# A nanobody against the penicillinase repressor

Target, the bacterial penicillinase repressor: MTEQNISLTNTEWNLMECLWEASPRTGREATDYLQKNVGWTRSTTLTMLRRMTEKGLIRCEEKDGMKVYSPLIMREDAVIKETDDFINRVYKGSVSLMMSAITKKQELTKEEIEALYAILREAEEGKK

Starting nanobody: EVQLVESGGGLVQAGGSLRLSCVASGITIKNALMAWYRQPPGNERDWVATISSGGTGYADSVKGRFTVSRDNAKNTLYLQMNSLEPEDTATYYCWDYLHDIWGQGTLVTVSS

Backbone model:
């Protein structure tokens, strides 16, 4: 069985950020954004738009005679999947190990701690 | 556990229609990013269609002929295939993005 999945590479993530920031976009709008923000050439952007459409990561449709592109993968879903993949790979699935590593880097402010408690309480209530 | 089960494949004459189903369990498919892929005999698996909260997308080879949809009440993903051609002969798989889970596939054979 092939391992073709719709996981985003770092390069694909750059293009998704462009479309999550605003969509639909024409190829020219995407080219302008990605040159300014990431330094991509026009050729690179157009190649990525084609490849990512062929992979089902974005959609291409015609509007007023121009091709426009929109994300099929929403940022919220991509962030959840990337976070889960990272936790599994680096922390062997341990959220507590991840939090331990974060707190060793810097002391959390009182406000940050309270925000984390609020998030955890909300998660606990969702398990009802 | 998440499980996807495809059905609805079979033998159909060129020009005909077929609707594939993918029943999901262990997840709710509402707003989920899900896709159909197909693997022609002796070839690699090709993307066919995607549905997400952001809309639908189709491979160029099936645009205008295939429609992906879902029935949230039945937790089922569909692929409506019209104007079938022999080149559409393949095993069709559904796929869930978040869990990276595939169904076992359903065979579609289009005869000329």
């Amino acid at each position: 069985m092939t391992e073709q999945n719709i996981s985003l590479t770092n390069t694909e993530w750059n293009l998704m950020e462009c479309l999550w920031e605003a969509s639909p976009r024409t190829g020219r709008e995407a080219t302008d954004y990605l040159q300014k923000n990431v330094g991509w050439t026009r050729s690179t952007t157009l190649t990525m738009l084609r490849r990512m459409t062929e992979k089902g990561l974005i959609r291409c449709e015609e509007k007023d005679g121009m091709k426009v592109y929109s994300p099929l993968i929403m940022r919220e879903d991509a962030v959840i999947k990337e976070t889960d993949d990272f936790i599994n790979r680096v922390y062997k699935g341990s959220v507590s190990l991840m939090m331990s590593a974060i707190t060793k880097k810097q002391e959390l402010t009182k406000e940050e701690i309270e925000a984390l408690y609020a998030i955890l309480r909300e998660a606990e209530e969702g398990k009802k | 556990e998440v499980q996807l089960v495809e059905s609805g494949g079979g033998l159909v004459q060129a020009g005909g229609s077929l609707r594939l189903s993918c029943v999901a369990s262990g997840i709710t498919i509402k707003n989920a990013l899900m896709a159909w892929y197909r693997q022609p005999p002796g070839n690699e698996r090709d993307w066919v269609a995607t549905i997400s909260s952001g809309g639908t997308g189709y491979a160029d080879s099936v645009k205008g002929r295939f429609t992906v949809s879902r029935d949230n009440a039945k937790n089922t993903l569909y692929l409506q295939m019209n104007s079938l051609e022999p080149e559409d002969t393949a095993t069709y798989y559904c796929w869930d993005y978040l869990h990276d889970i595939w169904g076992q596939g359903t065979l579609v054979t289009v005869s000329s």

Residues are numbered sequentially along each chain, not by an antibody scheme. All structures and binding effects here come from computation, and none is a laboratory measurement.

## The site

The nanobody lies across the target's N-terminal loop, the segment from Glu54 to Gly56, and a loop around Leu72 that leads into the helix carrying Asp77 and Lys81. The binder's CDR2 meets target Leu72, its CDR1 residue Leu33 rests on Ile73, and its framework Trp47 covers Glu54, Lys55 and Gly56. CDR3 spans target Ile6 and the helix. Each mutant is made from the running best, initially the starting nanobody, and compared with it.

## The Leu72 backbone and the helix

We begin with proline in place of binder Ser52, which hydrogen-bonds to the backbone of target Leu72. If proline is engineered in, the target is predicted to find the binder a looser partner, so serine stays. Pro52 still leans on Leu72, but it has no hydrogen-bond donor, and the missing bond probably explains the cost.

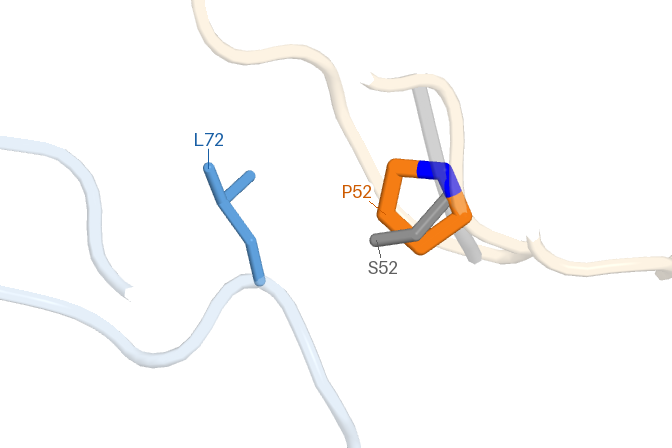
Proline in place of Ser52 beside target Leu72, with the old side chain gray, the new one orange and target residues blue. Only one of the repeated predictions is pictured each time, with dashes for its possible hydrogen bonds; the text goes by what most predictions agree on, which may be fewer bonds.

Next is arginine in place of binder Tyr97, whose ring lies against target Ile6, Ile73, Asp77 and Lys81. If we introduce it, we see much looser predicted binding, and tyrosine is retained. The mutant cannot be placed reliably on the target. A flexible cation is plausibly a poor replacement for a broad ring between isoleucines and a lysine.

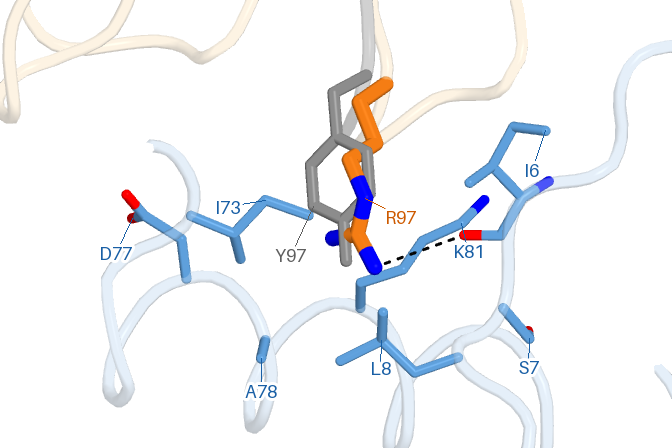
Arginine in place of Tyr97, with target Ile6, Ile73, Asp77 and Lys81.

## CDR3 and the N-terminal loop

Another mutant has asparagine in place of binder Asp100, which only grazes target Lys81. Think of this substitution as a predicted upgrade to binding, and it becomes the running best. Asn100 hydrogen-bonds to the backbone of target Gln4 and rests on Asn5. The binder's Tyr37 and Trp102 now reach Ile6, and Trp102 also bonds to the Gln4 backbone. Unlike a carboxylate, an amide can donate a hydrogen bond, which may help settle the target's loop against the framework.

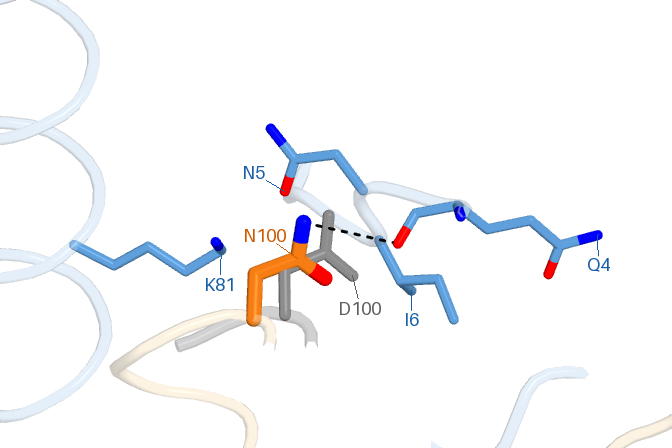
Asparagine in place of Asp100, with target Gln4, Asn5, Ile6 and Lys81.

Now we try arginine in place of binder Asn100, which contacts target Gln4 and Asn5. It seems unfavorable to modelled binding, and asparagine stays. Arg100 forms a salt bridge with target Asp85 but lies against the like-charged Lys81. Despite some gains elsewhere, binder Trp102 loses Gln4 and Ile6, so the salt bridge apparently does not repay the disruption.

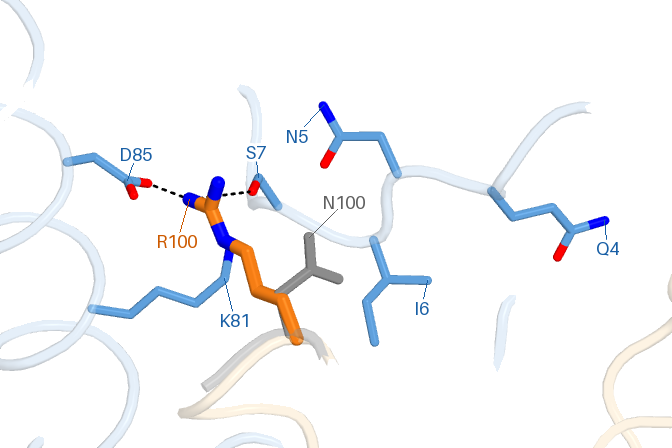
Arginine in place of Asn100, with target Gln4, Asn5, Lys81 and Asp85.

## CDR2 beside Leu72

Here we put leucine in place of binder Gly57, which brushes target Leu72. With leucine engineered in, the target is expected to find a far looser partner, so the running best is unchanged. No dependable complex emerges. There may be too little room for a large, branched side chain.

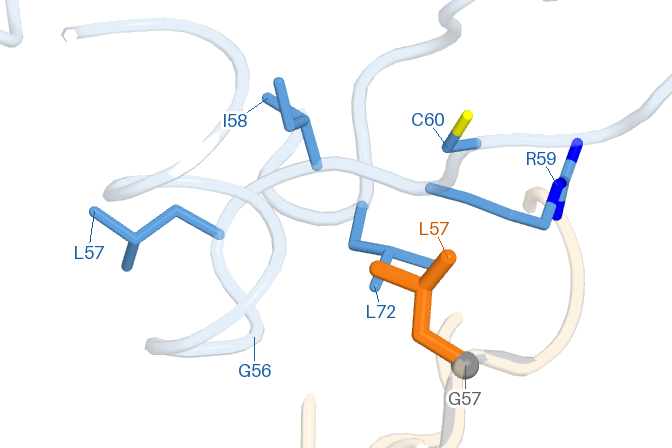
Leucine in place of Gly57, laid onto the earlier design's pose, with target Ile58, Arg59 and Leu72.

Next door comes aspartate in place of binder Thr56, which has only glancing contact with target Arg59 and Leu72. If we introduce it, predicted binding holds about steady, and the substitution is not carried forward. Asp56 is just as peripheral and makes no salt bridge to Arg59. A nearby opposite charge is evidently not enough.

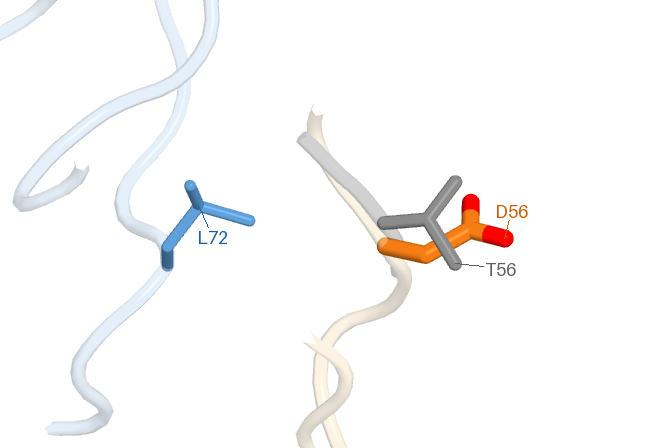
Aspartate in place of Thr56, beside target Leu72.

We then try alanine in place of binder Gly57, still only skimming target Leu72. Think of it as an upgrade to computed binding, and it joins Asn100 in the running best. Ala57 itself makes only faint contact with target Ile58 and Leu72. Elsewhere, binder Thr50 gains a hydrogen bond to the target's Gly56 backbone, while binder Leu33 and Leu98 pick up Leu72 and Asp77, respectively. A methyl group may steady CDR2 while fitting where leucine cannot.

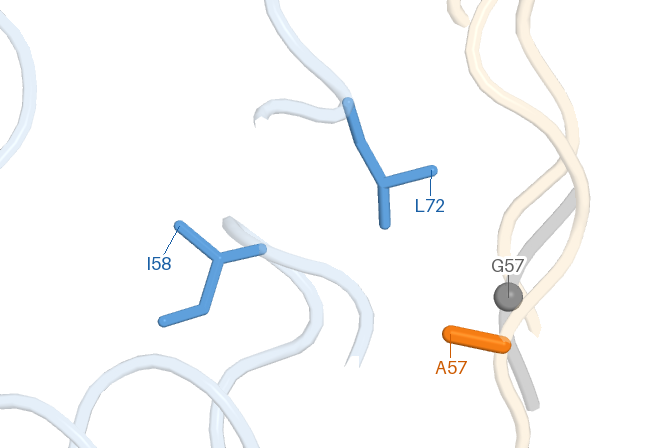
Alanine in place of Gly57, with target Ile58 and Leu72.

## CDR3 on the helix

This mutant has aspartate in place of binder Tyr97, which now covers target Ile73, Asp77, Ala78 and Lys81. It seems strongly unfavorable to predicted binding and is set aside. The binder's position becomes uncertain. Aspartate removes the ring and would put a negative charge near Asp77, both likely liabilities.

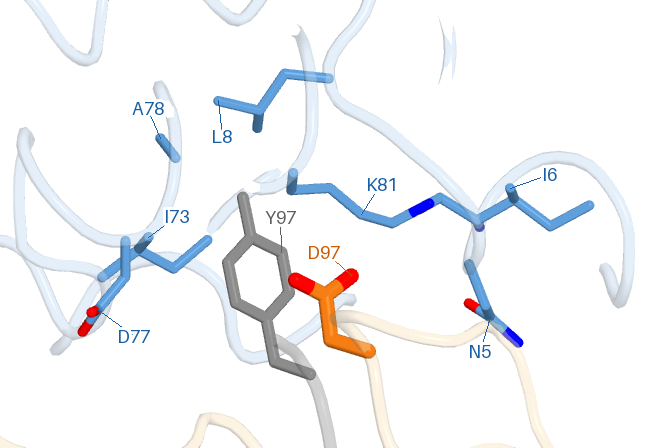
Aspartate in place of Tyr97, with target Ile73, Asp77, Ala78 and Lys81.

One residue along, we put tyrosine in place of binder Leu98, which rests on target Asp77 and Ile80. If tyrosine is engineered in, the target is predicted to find a much looser partner, and leucine stays. Tyr98 contacts Ile80 and Lys81. Binder Tyr37 gains Gln4, but Asn100 loses its packing on Asn5, and Trp102 loses Gln4 and Ile6. The larger ring may shift CDR3 away from its fit with the N-terminal loop.

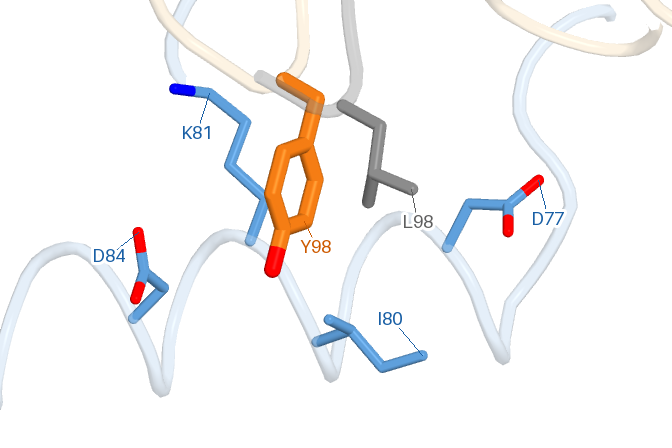
Tyrosine in place of Leu98, with target Asp77, Ile80, Lys81 and Asp84.

We also try asparagine in place of binder Leu98, at the same contact with target Asp77 and Ile80. If we introduce it, we see far looser modelled binding, so leucine again remains. Asn98 scarcely reaches Asp77 and Lys81, the Ile80 contact is gone, and binder Tyr97 slips off Asp77. Together, the two mutants suggest that this position needs both leucine's nonpolar surface and its moderate size.

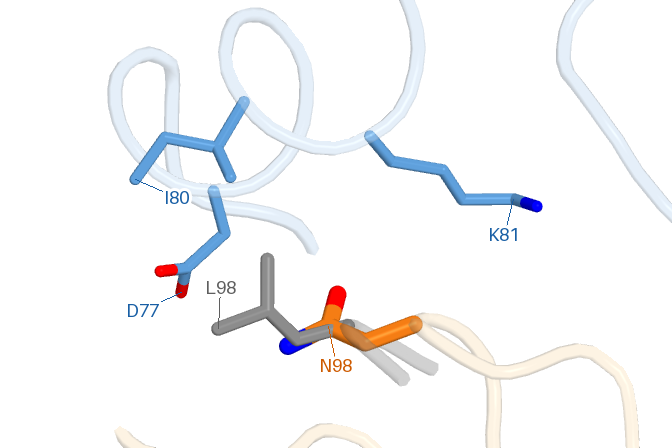
Asparagine in place of Leu98, with target Asp77, Ile80 and Lys81.

## The CDR2 tip

Here the substitution is valine in place of binder Gly54, which lies at the fringe of target Arg59, Pro71, Leu72 and Met74. Think of it as roughly neutral for predicted binding, and it is not adopted. Val54 only grazes Arg59, Pro71 and Met74. There appears to be room for a side chain, but this one adds no firm contact.

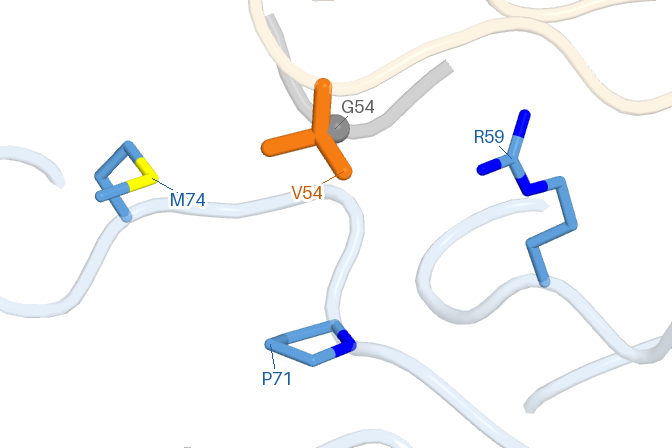
Valine in place of Gly54, with target Arg59, Pro71 and Met74.

## Between the N-terminal loop and the helix

Now we put aspartate in place of binder Asn100, which at this stage packs against and hydrogen-bonds to target Asn5. This return to the starting residue seems unfavorable to computed binding, and asparagine is kept. Asp100 again just skims Lys81. Binder Tyr37 loses Ile6, Leu98 loses Asp77, and Trp102 loses its bond to Gln4. The amide's advantage thus persists alongside Ala57.

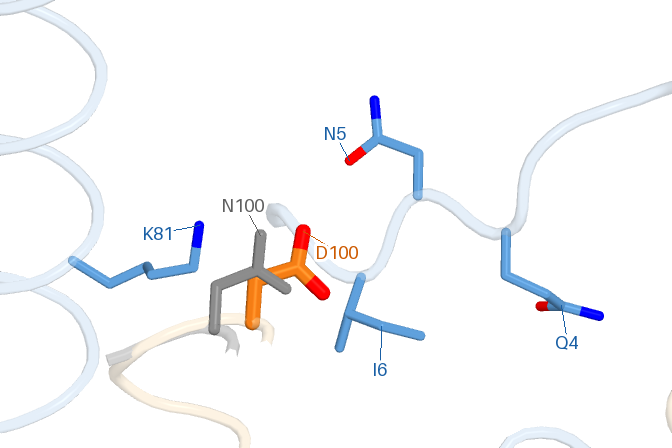
Aspartate in place of Asn100, with target Gln4, Asn5, Ile6 and Lys81.

Next is serine in place of binder Tyr97, the ring over target Ile73, Asp77, Ala78 and Lys81. With serine engineered in, the target is expected to find a far looser partner, so tyrosine stays. No trustworthy arrangement of the two chains results. A hydroxyl without the ring presumably leaves this patch uncovered.

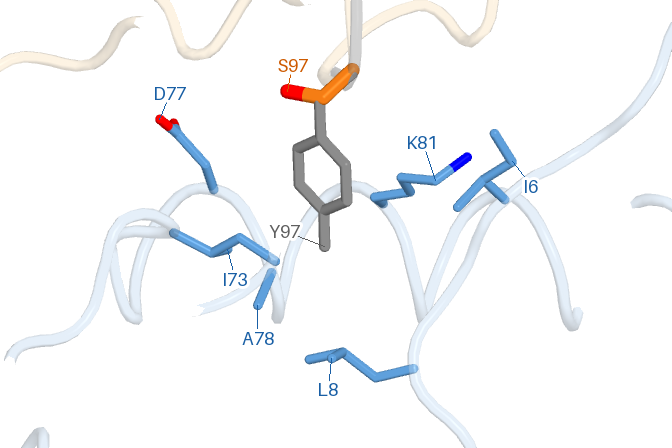
Serine in place of Tyr97, laid onto the earlier design's pose, with target Ile73, Asp77, Ala78 and Lys81.

We then try tyrosine in place of binder Asn100, the partner of target Asn5. If we introduce it, we see much looser predicted binding, and the mutant is dropped. Tyr100 lies against Asn5, Lys81 and Asp85 and hydrogen-bonds to Ser7 and Asp85, yet binder Tyr37 and Trp102 both lose Ile6. As with arginine, new contacts seem to matter less than the framework's hold on the loop.

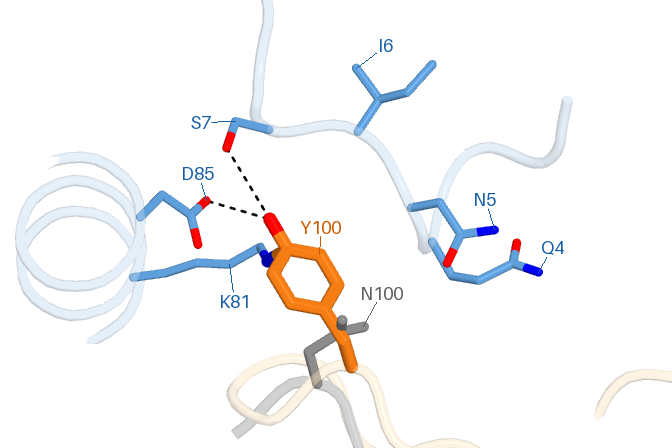
Tyrosine in place of Asn100, with target Asn5, Ser7, Lys81 and Asp85.

Another mutant has histidine in place of binder Tyr97, over target Ile73, Asp77, Ala78 and Lys81. Think of it as a large predicted downgrade to binding, which leaves the running best unchanged. The binding geometry is again unresolved. Aromatic character alone appears insufficient, perhaps because histidine is smaller and more polar than tyrosine.

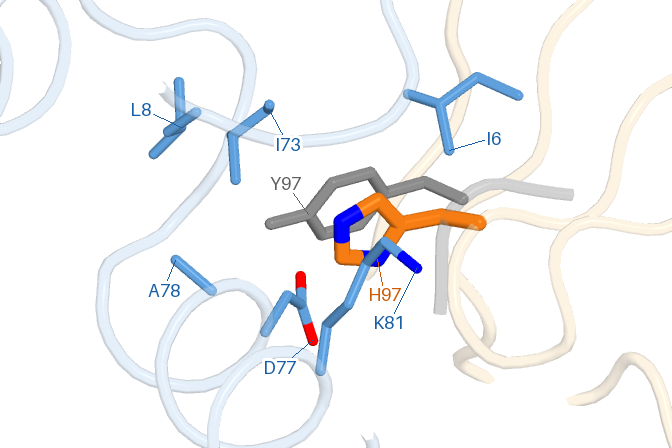
Histidine in place of Tyr97, with target Ile73, Asp77, Ala78 and Lys81.

## The CDR2 turn

Here we put histidine in place of binder Gly55, which lightly touches target Arg59 and Leu72. It seems strongly unfavorable to modelled binding, so glycine stays. His55 remains marginal. Binder Ala57 gains Leu72, but Leu33 loses it, and Thr50 and Ser52 lose their hydrogen bonds to the target backbone. The turn may need a backbone shape that glycine adopts most easily.

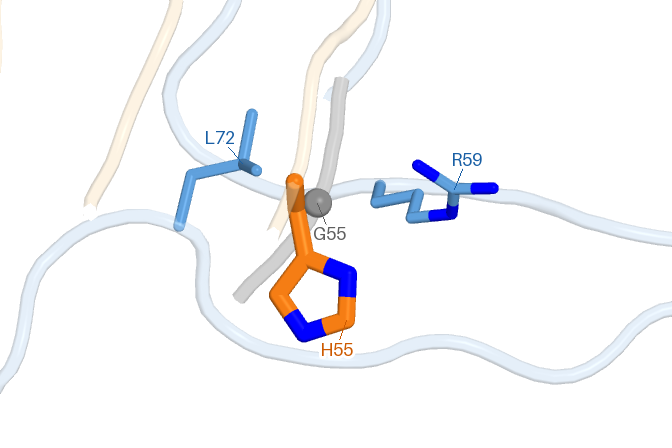
Histidine in place of Gly55, with target Arg59 and Leu72.

Beside it comes leucine in place of binder Gly54, at the edge of target Arg59, Pro71, Leu72 and Met74. If leucine is engineered in, the target is predicted to find a tighter partner, and this mutant becomes the running best. Leu54 nestles against Pro71, Leu72 and Met74, while binder Ala57 now meets Arg59. One carbon longer than valine, leucine probably has the reach to cover this nonpolar patch.

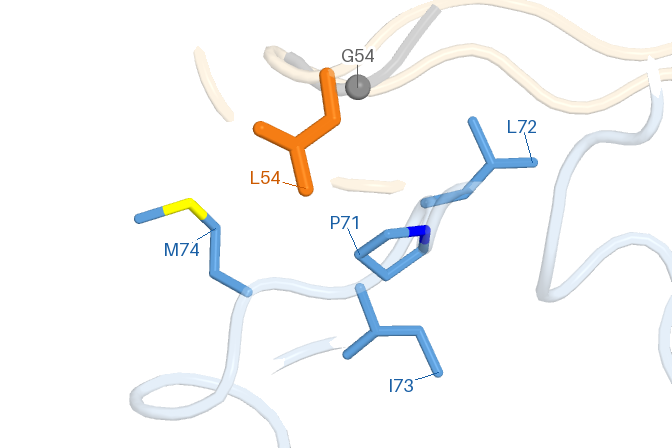
Leucine in place of Gly54, with target Pro71, Leu72, Ile73 and Met74.

## The resulting nanobody

The best design overall carries Leu54, Ala57 and Asn100. Its interface is modelled with confidence, and its predicted binding is far better than that of the starting nanobody.

Final sequence: EVQLVESGGGLVQAGGSLRLSCVASGITIKNALMAWYRQPPGNERDWVATISSLGTAYADSVKGRFTVSRDNAKNTLYLQMNSLEPEDTATYYCWDYLHNIWGQGTLVTVSS

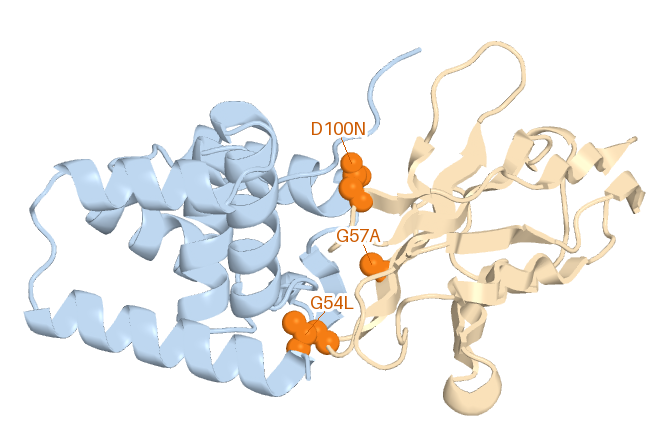
The whole final complex, with the target pale blue, the binder pale orange and the side chains that differ from the start as orange spheres.

## What the target wants

On the helix, the predictions favor tyrosine at binder position 97, spanning target Ile73 to Lys81, and leucine at 98 against Ile80. Charged, small or more polar replacements at 97 all fare badly, as do asparagine and tyrosine at 98.

Around target Leu72, they favor a hydrogen-bonding serine at binder position 52, a nonpolar side chain with leucine's reach at 54, glycine at 55 and a small alanine at 57. Binder Leu33, Trp47 and Thr50 complete this face, although they are not varied here. Position 56 tolerates aspartate without gain.

At the N-terminal loop, they favor asparagine at binder position 100. It has no firm contact of its own in the final model, so its value may lie in letting Tyr37 and Trp102 join Trp95 on target Ile6. The predictions argue against charge or bulk at 100, bulk at 55 or 57, and new contacts gained at the expense of the hold on Ile6 or the hydrogen bonds to the target's backbone.